Engineer: The target, a DUF3304 domain-containing protein from Zoogloea sp., is: MSACSHLGQADELSAPLTSVNYTDWPFDLVAVAKPETPTKIMAAEGVNAFGASGMMCCVTLPRQWQPGMELVVRTKDGTRAKNSQEWDVEKMPTIQHRVPVPPYTPRDMGTVWVQLLPGGKVVLVVSRYDPDHPSWPGEVKGWPLPT

The starting minibinder is: SRLRRILRRYFRGASRAARRFQDRLRRLARIEDPEEFRKILDEAAREVKLSPFQAGILGSLVADYLRARPDSPEAEKYKFNIIVTLALYYAQAQ

Where do they meet?

Analyst: Binder helix 4 lies against target W143 and its neighbours, while helix 5 runs along the target loop around M55. All structures and outcomes here are computed predictions, untested by experiment.

Engineer: In the first trial, is R9→Y/L88→F enhancing, neutral or detrimental?

Analyst: Strongly detrimental, by prediction. Binder R9, in helix 1, only grazes the target, while L88 rests on target M55. The variant has no reliable pose. A rigid ring may fit poorly at 88, but either swap could be responsible.

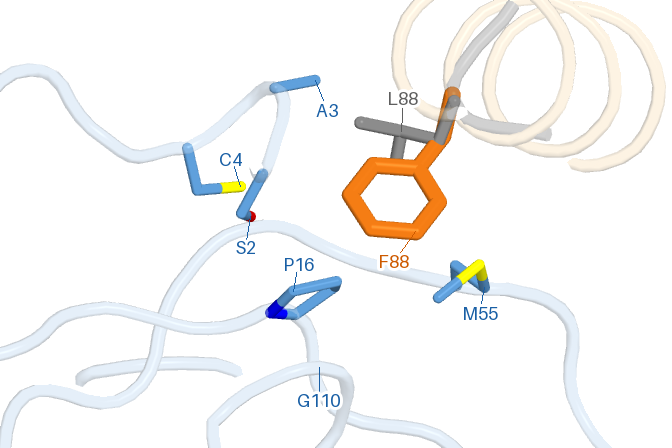
L88→F overlaid on the earlier pose near target P16 and M55, with the old side chain gray, the new orange and target residues blue. The close-ups each come from a single predicted structure, whose polar contacts are dashed; some don't hold up in repeat predictions, and the text doesn't count them.

Engineer: Should I worry about F53→Y/V84→W?

Analyst: Yes, predicted binding is far worse, and the placement becomes uncertain. Binder F53, in helix 4, nestles among target V20, W113, D130, P131, D132 and W143, where an added hydroxyl may not fit. Tryptophan also adds considerable bulk at 84, which only brushes target M55.

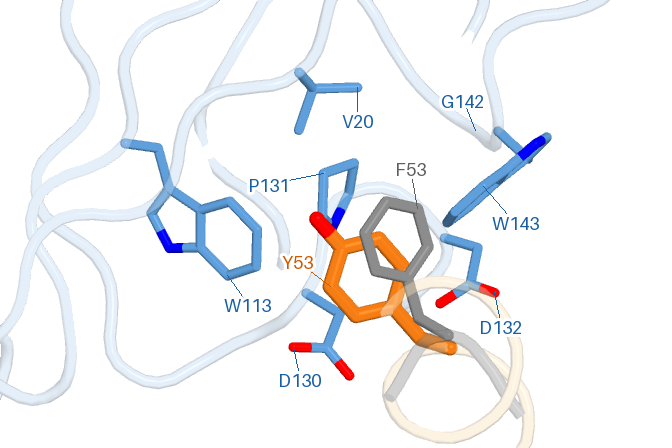
F53→Y overlaid on the earlier pose among target W113, P131 and W143.

Engineer: Does R9→E/I57→W leave binding unaffected?

Analyst: No, it is predicted to drop sharply, with no dependable pose. Binder I57 sits against target A52 and W143, perhaps too tightly for tryptophan, though the charge reversal at 9 could contribute.

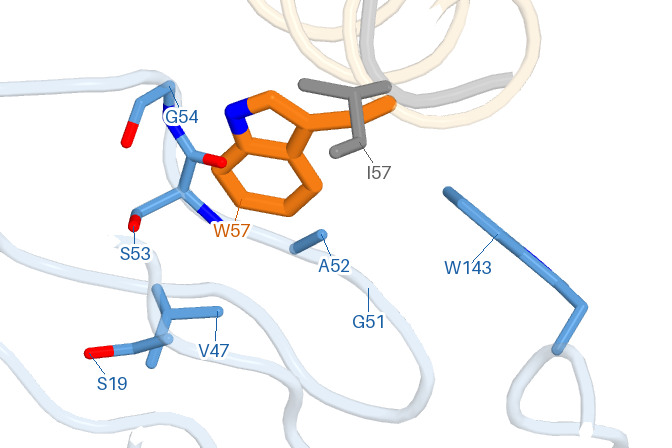
I57→W overlaid on the earlier pose beside target A52 and W143.

Engineer: How does binding shift, if at all, with E74→R/N81→E?

Analyst: Upward in the prediction, so this becomes the working design. In helix 5, binder N81 hydrogen-bonds to target E45. E81 instead lies against target G54 and bonds to its backbone, which may outweigh the like charge of nearby E45. Position 74 makes no lasting contact either way, but its contribution can't be separated.

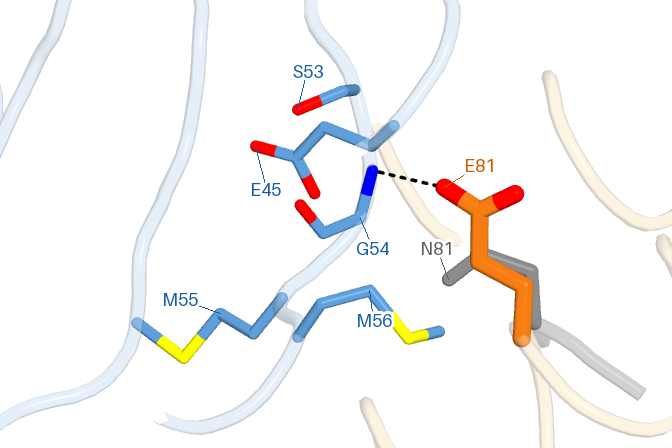
N81→E near target E45 and G54.

Engineer: Which direction does R9→F/E81→N take it?

Analyst: Downward, as modelled. The restored asparagine touches target M56 but lacks the G54 backbone bond, while neither residue at binder position 9 holds a contact. That suggests the glutamate is useful.

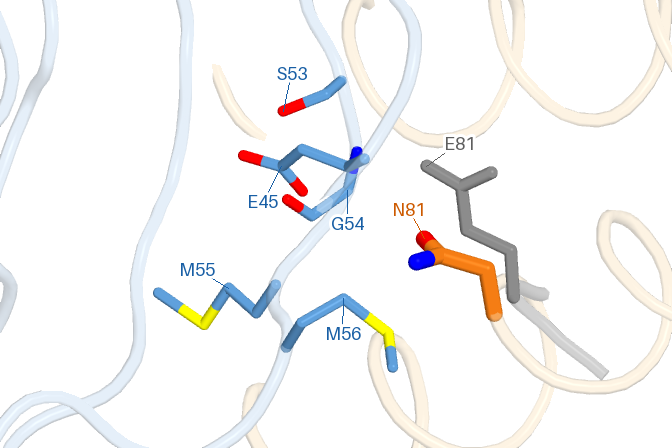
E81→N beside target E45, G54 and M56.

Engineer: How would you classify Y10→F/D64→Y?

Analyst: As very detrimental in the prediction, with no trustworthy pose. Binder Y10 leans on target C57, and binder D64 hydrogen-bonds to target N48. Losing the hydroxyl at 10 or replacing a small polar partner with a ring at 64 could each matter.

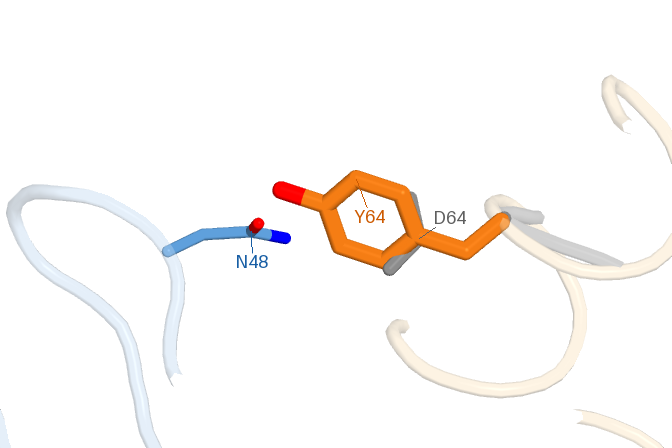
D64→Y overlaid on the earlier pose beside target N48.

Engineer: Is E81→Q/Q92→L cause for concern?

Analyst: Yes, binding is expected to be much weaker. Binder Q81 bonds to the backbone of target M55 instead of G54, and touches M56. L92 still meets target M55, but its nonpolar side chain cannot keep glutamine's hydrogen bond to the target G110 backbone. Both lost bonds are plausible causes.

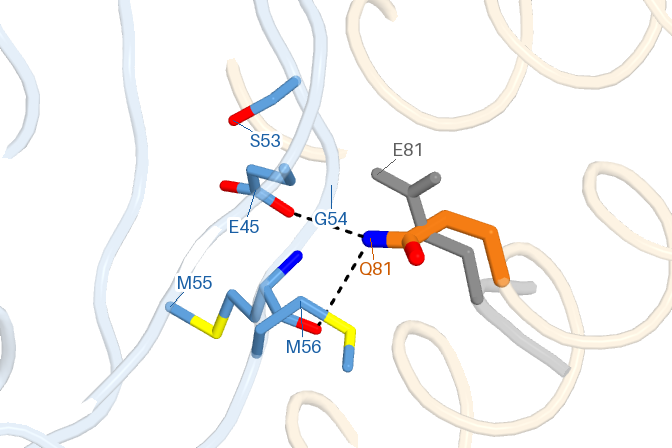
E81→Q beside target G54, M55 and M56.

Engineer: Is it true that S51→R/F53→V makes no difference?

Analyst: No, modelled binding falls steeply and the pose is unresolved. Binder S51, in a loop, hydrogen-bonds to target D130. Arginine complements that charge but may be too long, and valine probably cannot fill the space F53 occupies.

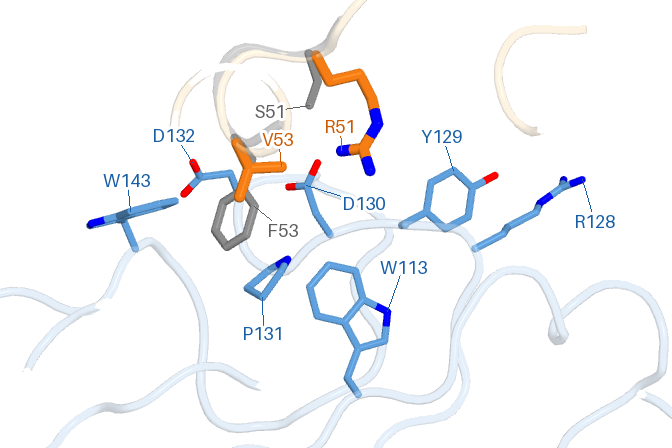
S51→R/F53→V overlaid on the earlier pose near target W113, D130 and W143.

Engineer: Can you tell me what R9→A/F53→L does?

Analyst: It shifts predicted binding far downward, again without a reliable pose. Binder R9 has no stable contact to lose, so suspicion falls on 53. Leucine is hydrophobic but lacks a flat ring to set against the target's tryptophans and P131.

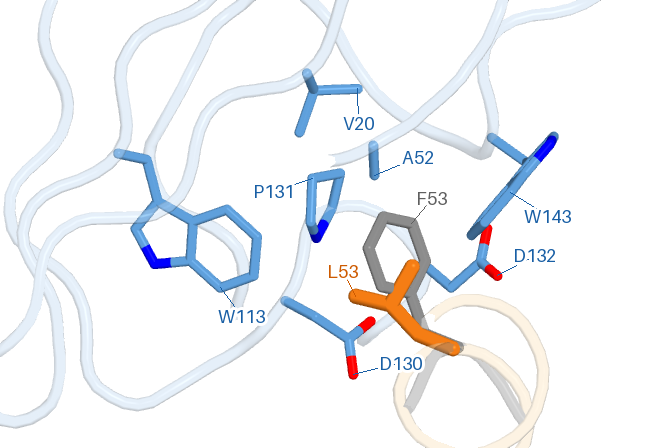
F53→L overlaid on the earlier pose among target W113, P131 and W143.

Engineer: Which way does binding go with D64→Q/L88→M?

Analyst: Predicted binding deteriorates. Binder Q64 keeps the bond to target N48 and adds packing there, and M88 touches target P16 and M55 as leucine does. Elsewhere, binder Y10 leaves target C57 and binder Q92 loses its G110 bond, suggesting a subtle change in seating.

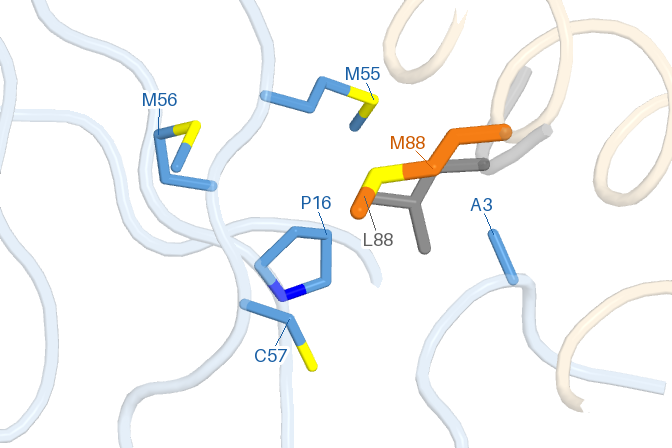
L88→M beside target P16 and M55.

Engineer: Is S51→K/T85→F enhancing, neutral or detrimental?

Analyst: Severely detrimental, the prediction says. Binder S51 bonds to target D130, while T85 lies on target G54 and bonds to the M55 backbone. Neither replacement holds a contact, and binder Y10, L88 and Q92 also lose packing. Small hydroxyl side chains seem suited to these close approaches.

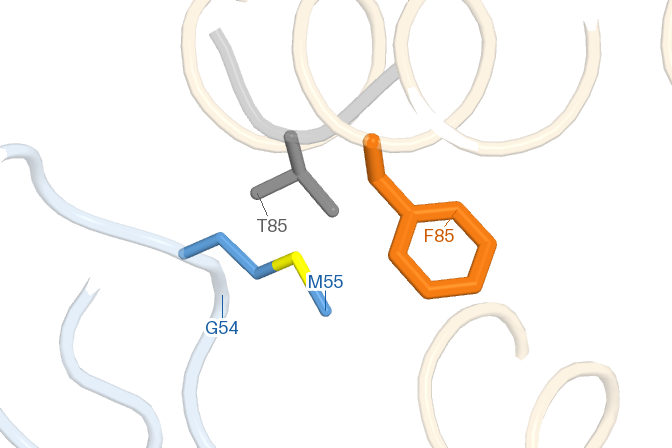
T85→F beside target G54 and M55.

Engineer: Should D64→S/F80→V worry me?

Analyst: Yes, binding is predicted to worsen. Binder S64 still bonds to target N48, but V80 appears too short to reach target M56 as phenylalanine does. Binder Y10, L88 and Q92 also lose their respective contacts with target C57, P16 and G110.

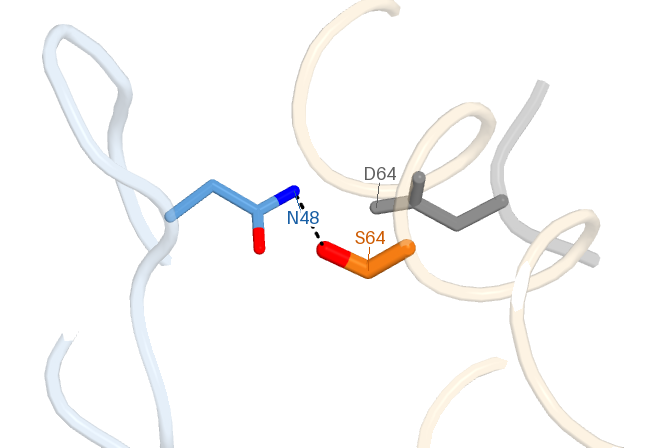
D64→S beside target N48.

Engineer: Would R9→H/I57→V leave binding as it is?

Analyst: No, it is predicted to rise, and both swaps join the working design. Binder V57 keeps target W143 but gives up A52, and H9, like arginine, has no persistent contact. A smaller residue at 57 may let helix 4 settle better, though the contacts alone don't explain the gain.

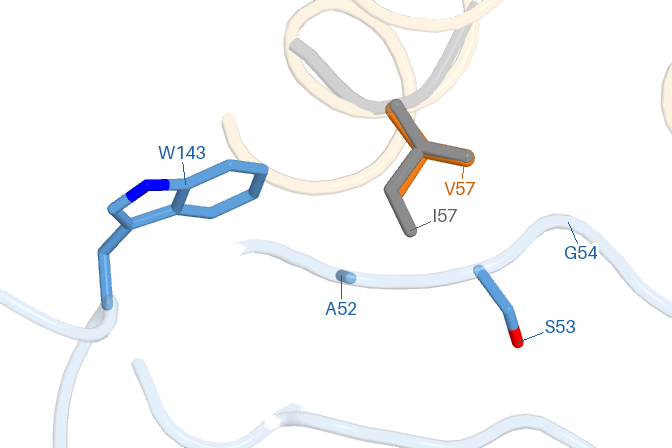
I57→V near target A52 and W143.

Engineer: How does binding respond to F53→Y/E81→Q?

Analyst: It shifts far downward in the model, leaving no credible pose. The swaps alter the binder ring seated among target A52, W113, P131 and W143, and the glutamate bonded to target G54. Each also appears in an earlier steep loss, but neither is tried alone.

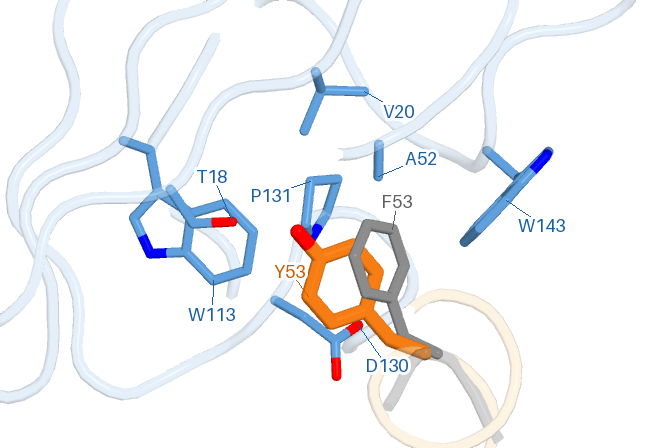
F53→Y overlaid on the earlier pose among target A52, W113 and W143.

Engineer: What is the direction for Q54→K/G56→R?

Analyst: Upward: predicted binding improves, and both are kept. In helix 4, binder Q54 has no regular partner, whereas K54 forms a salt bridge with target D130. Binder G56 hardly reaches target W143, whereas R56 lies against it, as arginine often does with aromatic rings. Either or both could supply the gain.

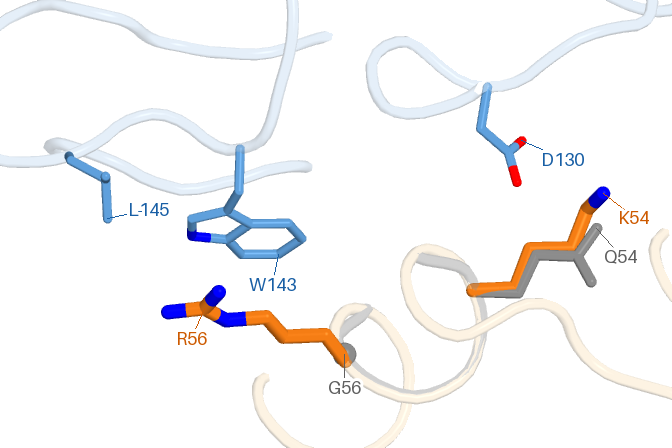
Q54→K/G56→R beside target D130, W143 and L145.

Engineer: Which design is best overall?

Analyst: That one, carrying R9→H/Q54→K/G56→R/I57→V/E74→R/N81→E. It is predicted to bind far better than the start, with a confidently modelled interface.

Its sequence is: SRLRRILRHYFRGASRAARRFQDRLRRLARIEDPEEFRKILDEAAREVKLSPFKARVLGSLVADYLRARPDSPRAEKYKFEIIVTLALYYAQAQ

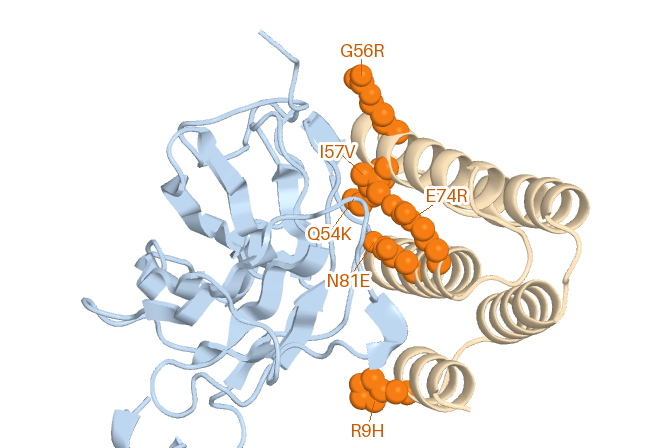
The final complex, with the target pale blue, the binder pale orange and side chains changed from the start as orange spheres.

Engineer: So what does this target want from a binder?

Analyst: Every swap comes paired, so single-position preferences are inferences. Around target W113, D130 and W143, the predictions favor binder phenylalanine at 53, small polar S51 and positive K54 facing D130, and arginine at 56 with compact valine at 57 against W143.

Along target G54 to C57, they favor hydrophobic packing from binder Y10, F80, V84, L88 and Y89. Binder E81, T85 and Q92 supply hydrogen bonds to the target backbone, and D64 pairs with target N48.

They argue against replacing F53, even with tyrosine, giving up those hydrogen bonds, lengthening 51, shrinking 80, or putting bulky rings at 57, 64, 84, 85 or 88.